# Nanobody variants against the CapF C-terminal domain

The target was a bacterial protein containing the C-terminal domain of the capsular polysaccharide assembling protein CapF.

Target sequence: MLEILKPDFEFGDERGKLVQLVHEKYNQVNVIESKAGFKRGGHYHKINKECFYVVSGAFELILKKDNKEEIYNFKKGDMFLINEFVTHDFIYKEDTILVSLYTNGVELENGDKDIFKGE

Starting nanobody, numbered sequentially along the chain: QVQLVESGGGLVQAGDSLRLSCAASGRIPSSLLAGWFRQALGKEREFVAVIILSSGSTYYTDSVKGRFTISRDNAKNTVYLQMNSLKPEDTAVYYCARDGYTGDYSIAQAEDYGYWGQGTQVTVSS

In silico complex, binder last:
Amino acid sequence: MLEILKPDFEFGDERGKLVQLVHEKYNQVNVIESKAGFKRGGHYHKINKECFYVVSGAFELILKKDNKEEIYNFKKGDMFLINEFVTHDFIYKEDTILVSLYTNGVELENGDKDIFKGE
Amino acid sequence: QVQLVESGGGLVQAGDSLRLSCAASGRIPSSLLAGWFRQALGKEREFVAVIILSSGSTYYTDSVKGRFTISRDNAKNTVYLQMNSLKPEDTAVYYCARDGYTGDYSIAQAEDYGYWGQGTQVTVSS
Repeated sequence: MLEILKPDFEFGDERGKLVQLVHEKYNQVNVIESKAGFKRGGHYHKINKECFYVVSGAFELILKKDNKEEIYNFKKGDMFLINEFVTHDFIYKEDTILVSLYTNGVELENGDKDIFKGE
Repeated sequence: QVQLVESGGGLVQAGDSLRLSCAASGRIPSSLLAGWFRQALGKEREFVAVIILSSGSTYYTDSVKGRFTISRDNAKNTVYLQMNSLKPEDTAVYYCARDGYTGDYSIAQAEDYGYWGQGTQVTVSS
């Protein structure tokens, strides 16, 4: 359902920090800002894997597929990949900034979105 | 239709404890959260506590932190609110609630919960 990742490269010094997330192609990149005390998601994707990097914040992630449930807690610096057909719900403990990467992009050529309501 | 049934309310004195229970009559599809809200006479219904049913993680309104504890027993489909060090200001009808839909929502907003109990009166005398 989910793969734990690490950024490809990190470097820091007195000037600050650089984090290289990936060196593969992704067709869509999002920055997502969410406030503490909100739940977001409740859906899955059919053709997209979605890679996430936690810039700041903390949340609980609830994943469901084929009557199985997995629960993760993520915070600043964490990186993970959600596979296709995995219903995901984010419950934000803190104000959170995520970078998300779609493998193919959420808008399909016909104008529909690769977003499907979970159970 | 699934019903939520609260129990355990009553009349107590300041400093006493009460334990509320909320039993669900069946499975609620897509339910991630169970919460307690309360409504004092002449006031709007306010958030008290919520538990994430799968993880057991909890969130509380500030006025009850350290005094109230929400918990669950998933095998019995039951959620509890342990209320310690009760104050007259805690006097209210207490409602249990379940979310039950997949969209985005606030965990502390009553209008974002789809399933409600009938309520149980808690009265704290000084």

All structures, and all gains and losses in binding, are computational estimates rather than measurements.

## L33F/S57D

The L33F/S57D variant was predicted to bind less tightly than the starting design, which remained the template. Binder Leu33 in CDR1 had only grazed target Ile91, while Ser57 in CDR2 had hydrogen-bonded to target Glu60. The variant could not be placed reliably. Aspartate would set one negative charge against another, although the bulkier Phe33 may also have contributed.

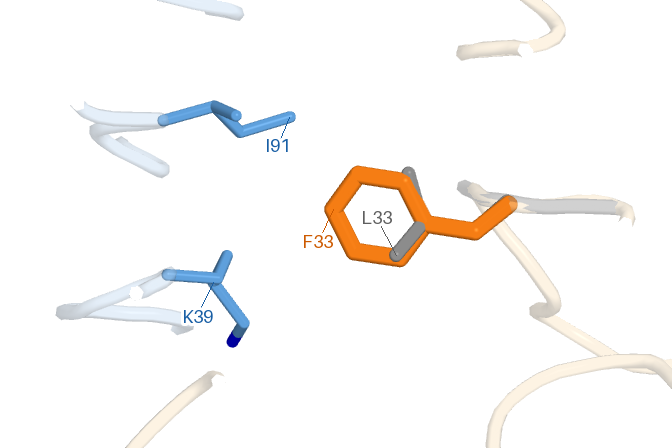
L33F overlaid on the earlier pose near target Lys39 and Ile91, with the old side chain gray, the new one orange and target residues blue. Each close-up shows one of several predicted models, with close polar atoms joined by dashes; the text counts only contacts that most of the models share.

## I52V

I52V was predicted to favor binding and became the template. In CDR2, Ile52 had rested against target Glu60 and Ile91, and the smaller valine kept the Ile91 contact. Binder Tyr59 now also reached Ile91, while Ser54 lost its hydrogen bond to target Glu69. Trimming the side chain may have let the loop settle around this hydrophobic spot.

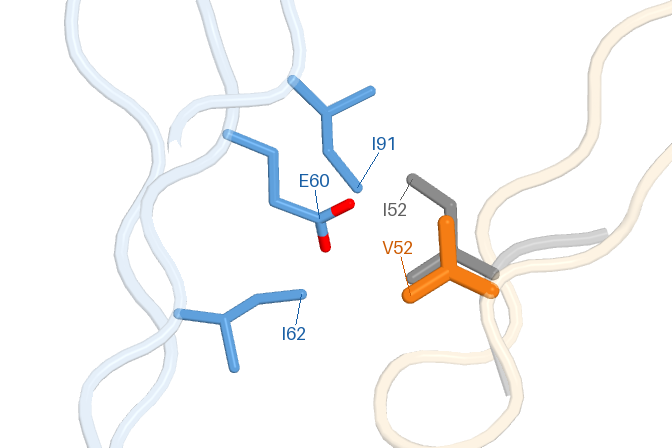
I52V with target Glu60, Ile62 and Ile91.

## L32Y/I107L

In mutant L32Y/I107L, predicted binding was greatly diminished, and the template stayed. Binder Leu32 had nestled among target Lys39, Ile62, Asp89 and Ile91, while Ile107 in CDR3 had paired its backbone with target Gly37. No dependable pose emerged. Tyrosine may have been too large, or leucine less suited to an extended backbone.

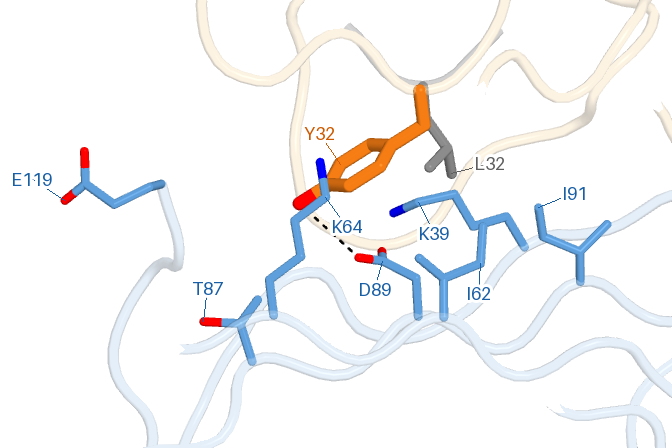
L32Y with target Lys39, Ile62, Asp89 and Ile91.

## V52N/D104N

With V52N/D104N, the complex was expected to form far less readily, so neither mutation was kept. Binder Val52 had touched target Ile91. Asp104 in CDR3 had formed a salt bridge with target Arg40 and a hydrogen bond to the Gly41 backbone. The new pose was uncertain, but losing either the hydrophobic contact or the charge could have been costly.

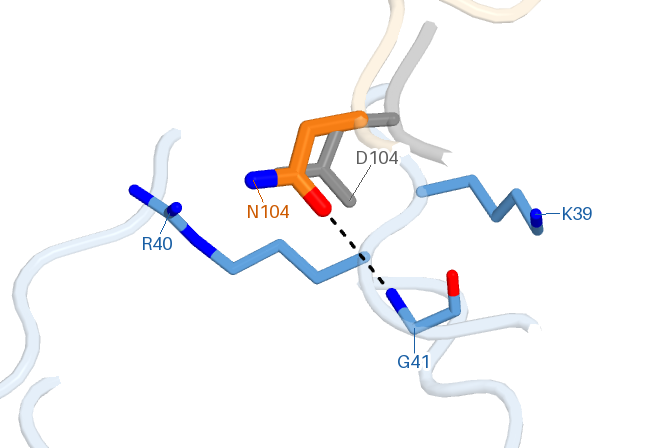
D104N with target Lys39, Arg40 and Gly41.

## S106R

Taken alone, S106R was predicted to tighten binding, and it joined the template. This CDR3 position lay against target Phe38 both before and after. Arginine offers a longer surface to an aromatic ring and can form a cation–π interaction, but the unchanged contacts did not establish the cause.

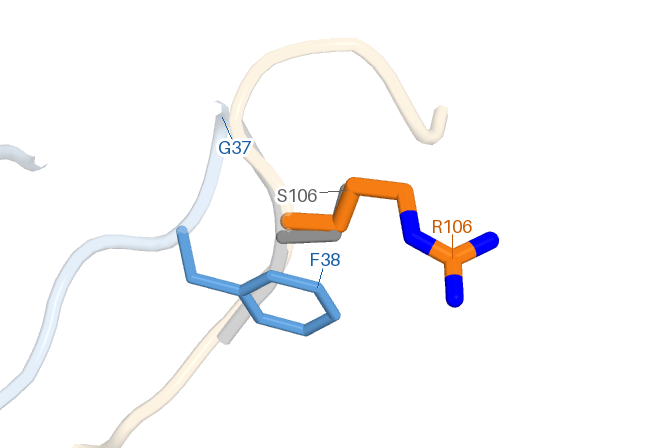
S106R with target Gly37 and Phe38.

## L32D

L32D was predicted to be strongly unfavorable and was dropped. The model found no convincing placement once binder Leu32 no longer lay against target Lys39, Ile62, Asp89 and Ile91. A short, charged side chain probably suited neither the isoleucines nor the like charge of Asp89, despite the nearby lysine.

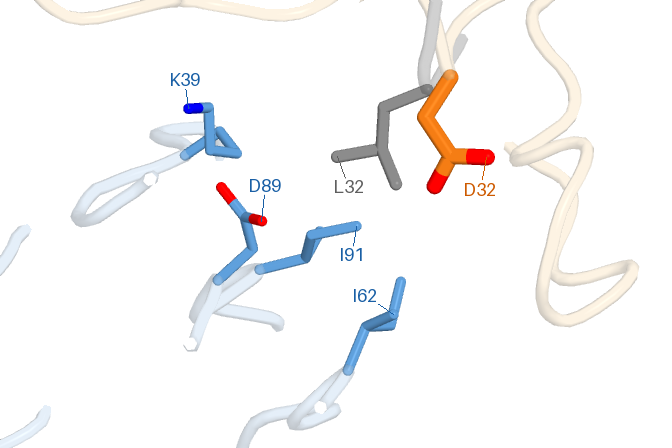
L32D overlaid on the earlier pose, with target Lys39, Ile62, Asp89 and Ile91.

## S54G/D104T

Mutant S54G/D104T showed sharply diminished binding in the model and was set aside. Binder Ser54 had only brushed target Ile62, Glu69 and Ile71, whereas Asp104 had engaged target Arg40 and Gly41. The variant's position was unresolved. Threonine cannot make the salt bridge, and glycine may additionally have loosened CDR2.

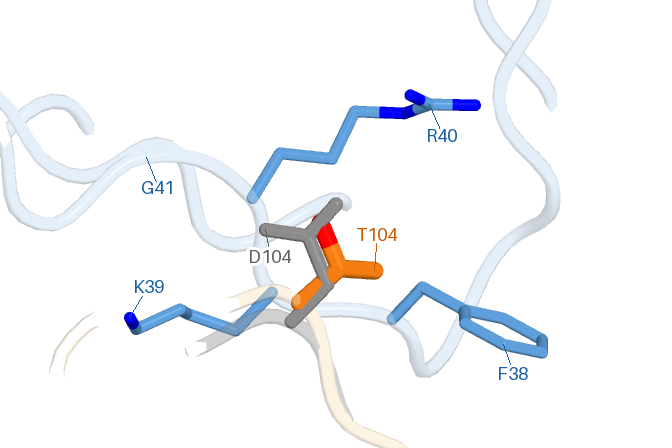
D104T with target Phe38, Lys39, Arg40 and Gly41.

## S55H/S57Y

Upon S55H/S57Y, the modelled complex formed much less readily, leaving the template unchanged. Both CDR2 serines had hydrogen-bonded to target Glu60, and Ser55 had also touched target Ile71. No trustworthy pose remained. Histidine and tyrosine can donate hydrogen bonds, but their rings may not have fitted where the small hydroxyls did.

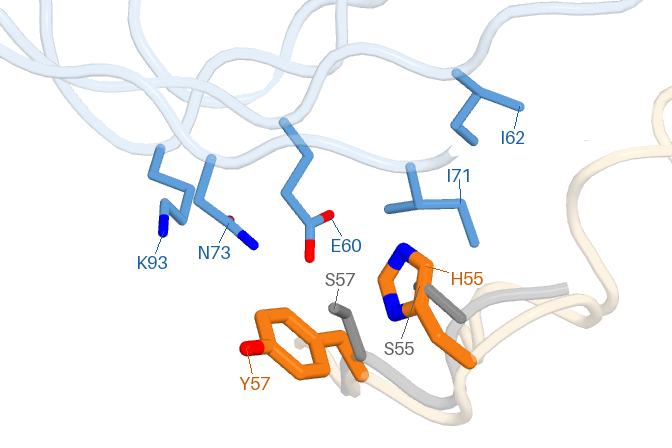
S55H/S57Y with target Glu60, Ile71 and Lys93.

## S30D/V52Y

The S30D/V52Y variant was expected to bind far less tightly than the template and was discarded. Binder Ser30 in CDR1 had skimmed target Gly118 and Glu119, and Val52 had met target Ile91. The binding mode became uncertain. Crowding by tyrosine and repulsion between Asp30 and Glu119 were both plausible.

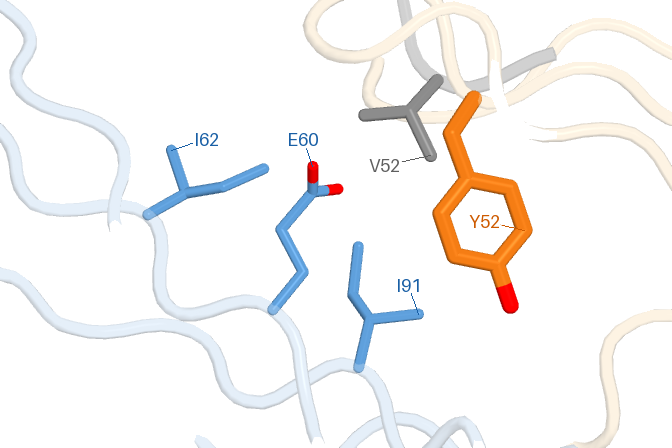
V52Y with target Glu60, Ile62 and Ile91.

## L33S/G103F

L33S/G103F was computed to be highly unfavorable and was not retained. Binder Leu33 had made little contact with target Ile91, while Gly103 in CDR3 had hydrogen-bonded through its backbone to target Lys39. The variant lacked a reliable placement. Phenylalanine may have disturbed this close approach, or serine may have weakened the nanobody's own packing.

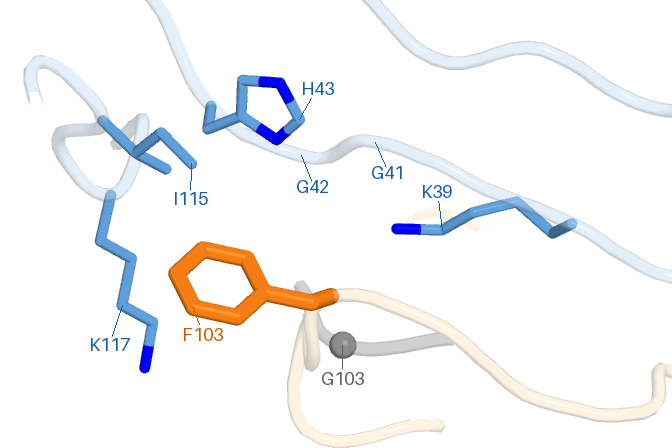
G103F with target Lys39, Gly41, Gly42 and Lys117.

## S54P/T102S

In mutant S54P/T102S, predicted binding was enhanced, and both mutations entered the template. Binder Pro54 sat against target Ile62, Glu69 and Ile71, which serine had scarcely reached. In CDR3, Ser102 kept threonine's backbone hydrogen bond to target Lys39 and its Lys117 contact, and also touched Gly42. Binder Leu32 lost contact with Lys39. Proline's nonpolar ring plausibly suited the isoleucines, though neither mutation was tested alone.

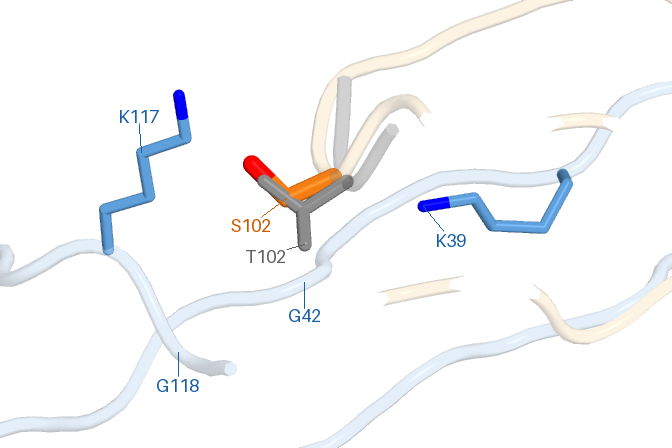
T102S with target Lys39, Gly42 and Lys117.

## P54R

After P54R, the complex was predicted to form far less readily, so proline stayed. Binder Arg54 made a salt bridge with target Glu69, and Leu32 regained target Lys39, but position 54 lost its contacts with target Ile62 and Ile71. The new charge pair apparently did not make up for proline's nonpolar fit or rigidity.

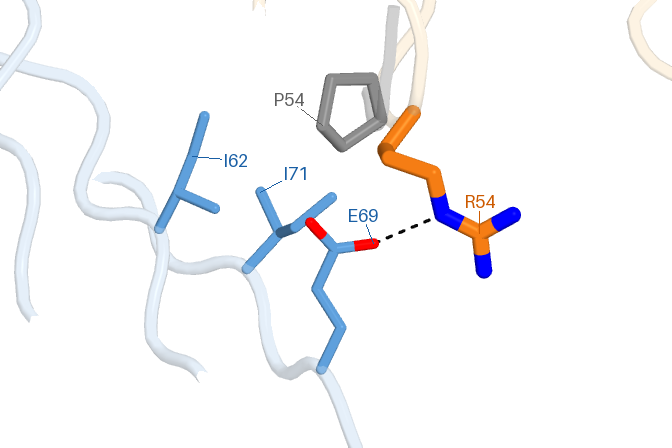
P54R with target Ile62, Glu69 and Ile71.

## D104F

On its own, D104F was expected to weaken binding greatly, and it was rejected. The variant could not be positioned with any certainty. Phenylalanine can reproduce neither binder Asp104's salt bridge with target Arg40 nor a side-chain hydrogen bond to Gly41, suggesting that this site needed a polar, preferably acidic, partner.

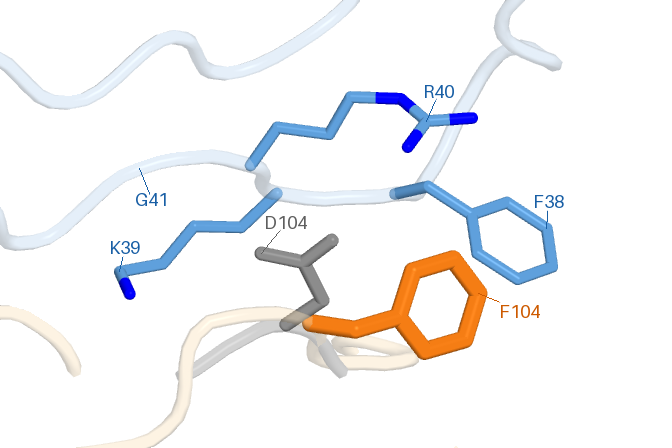
D104F with target Phe38, Lys39, Arg40 and Gly41.

## S55D

S55D was predicted to be very unfavorable and was not carried forward. Binder Ser55 had hydrogen-bonded to target Glu60 beside Ile71, and with aspartate no credible pose was found. Replacing a hydroxyl donor with a carboxylate probably turned attraction to Glu60 into repulsion.

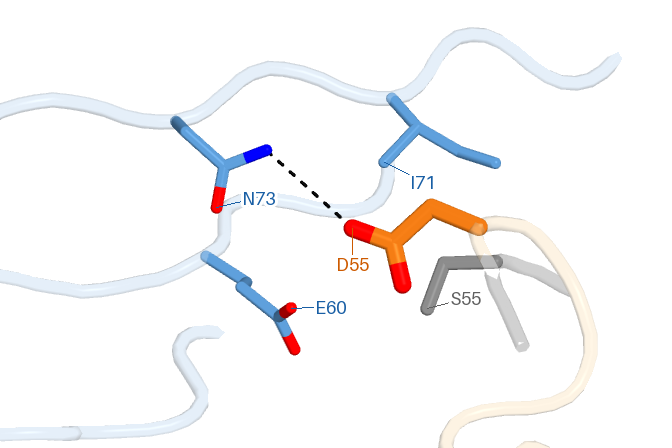
S55D with target Glu60, Ile71 and Asn73.

## G103E/I107Q

For mutant G103E/I107Q, computed binding was severely diminished, and the template was kept. Binder Gly103 and Ile107 had made backbone hydrogen bonds to target Lys39 and Gly37, respectively. The new arrangement was undetermined. Side chains influence backbone shape, so either mutation might have disturbed the alignment of CDR3 along this target strand.

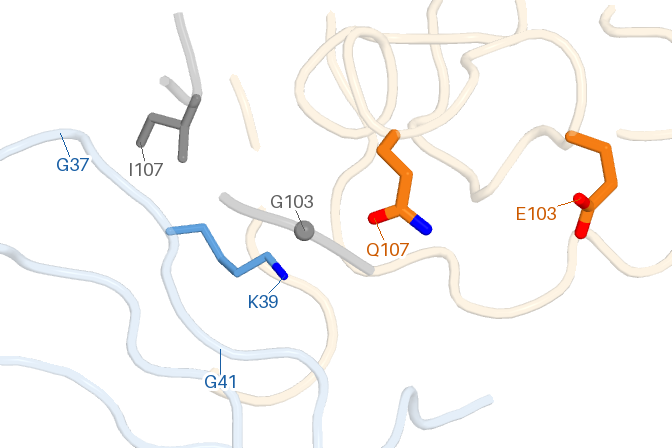
G103E/I107Q overlaid on the earlier pose, with target Gly37, Lys39 and Gly41.

## L32I/D104N

With L32I/D104N, the modelled complex formed less readily, and the template stood. Binder Ile32 kept target Asp89 but exchanged Ile62 for Lys39 and Ile91. Asn104 only grazed target Lys39 and Arg40, losing the salt bridge and the Gly41 hydrogen bond, and binder Ser102 lost its bond to Lys39.

Binder Arg27 and Ser30 gained hydrogen bonds to the backbones of target Glu119 and Gly118, respectively, and binder Leu33 reached Lys39. These gains apparently did not offset the contacts lost by CDR3.

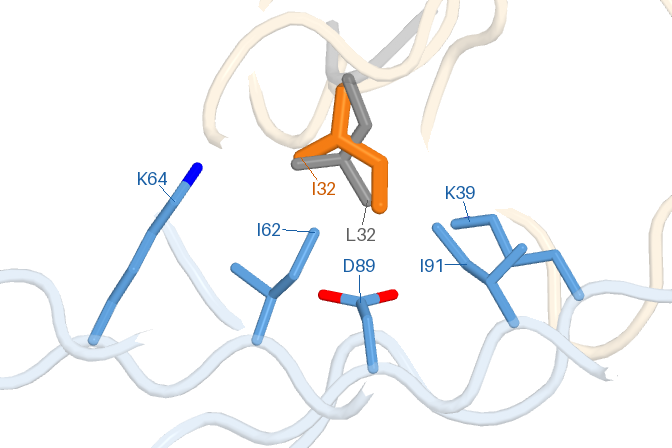
L32I with target Lys39, Ile62, Asp89 and Ile91.

## S102T/G103Q

The S102T/G103Q variant was predicted to bind less tightly than the template and was not adopted. Both binder positions kept their backbone hydrogen bonds to target Lys39, and Thr102 still touched target Lys117 but no longer Gly42. That small change did not clearly explain the result, and replacing glycine may also have strained the loop.

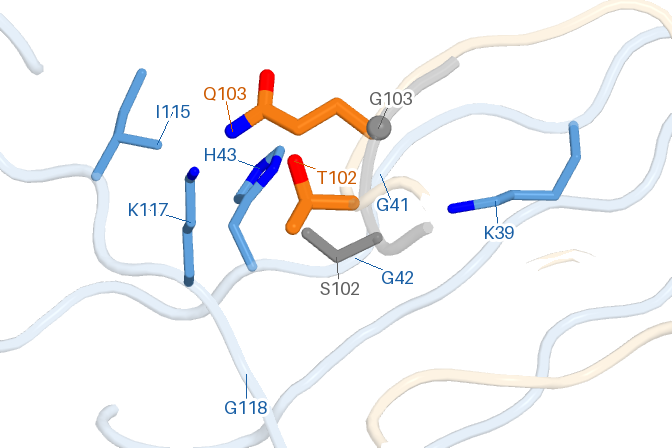
S102T/G103Q with target Lys39, Gly42 and Lys117.

## G100S/A108S

G100S/A108S was predicted to be favorable and became the template. Neither CDR3 position touched the target consistently before or after. However, binder Tyr101 now lay against target Lys39 and Gly42 and hydrogen-bonded to target Asp89, while Ser102 lost its backbone bond to Lys39. One or both serines may have acted indirectly by reshaping the loop.

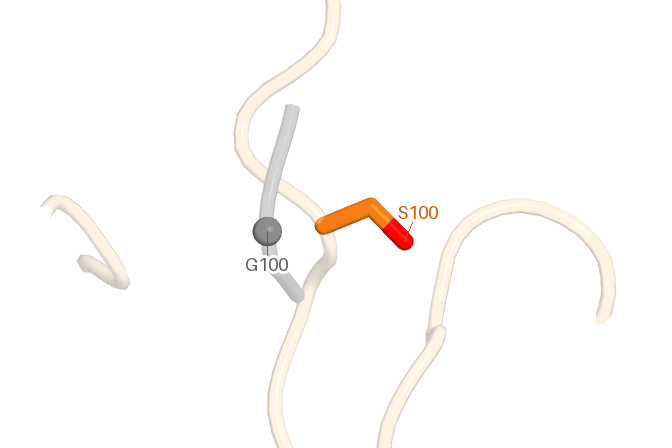
G100S, with no target residue close enough to be drawn.

## The final design

The best design carried I52V/S54P/G100S/T102S/S106R/A108S. It had a confidently modelled interface and was predicted to bind far better than the starting nanobody.

Final sequence: QVQLVESGGGLVQAGDSLRLSCAASGRIPSSLLAGWFRQALGKEREFVAVIVLPSGSTYYTDSVKGRFTISRDNAKNTVYLQMNSLKPEDTAVYYCARDSYSGDYRISQAEDYGYWGQGTQVTVSS

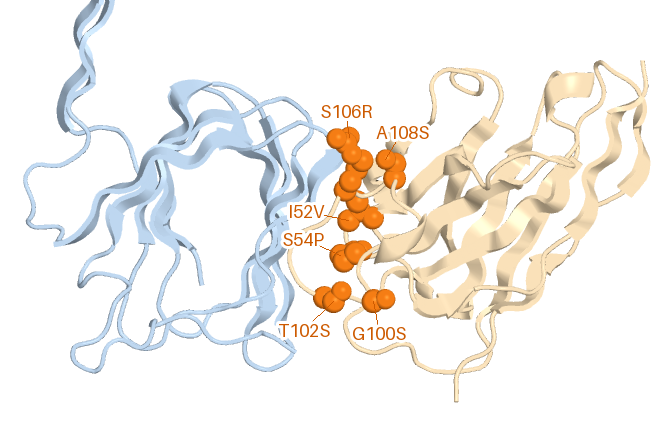
The final complex, with the target pale blue, the binder pale orange and the side chains that differ from the start as orange spheres.

## What the predictions favored

The predictions favored a CDR3 running along the target from Gly37 to Gly42, with binder Gly103, Tyr105 and Ile107 making backbone hydrogen bonds to Lys39 or Gly37. They favored aspartate at binder position 104 opposite target Arg40, arginine at 106 against target Phe38, and a loop shape that brought Tyr101 to target Asp89.

Around target Ile62, Ile71 and Ile91, modest nonpolar side chains fared best: binder Leu32, Val52 and Pro54, supported by Tyr59. Target Glu60 was best served by the small hydroxyl donors Ser55 and Ser57.

The predictions argued against acidic residues at binder positions 32 and 55, arginine at 54 and removal of Asp104. Aspartate at 57, aromatic rings at 32, 52, 55 or 57, and replacements for Gly103 also appeared unpromising, although these were only tested alongside other mutations.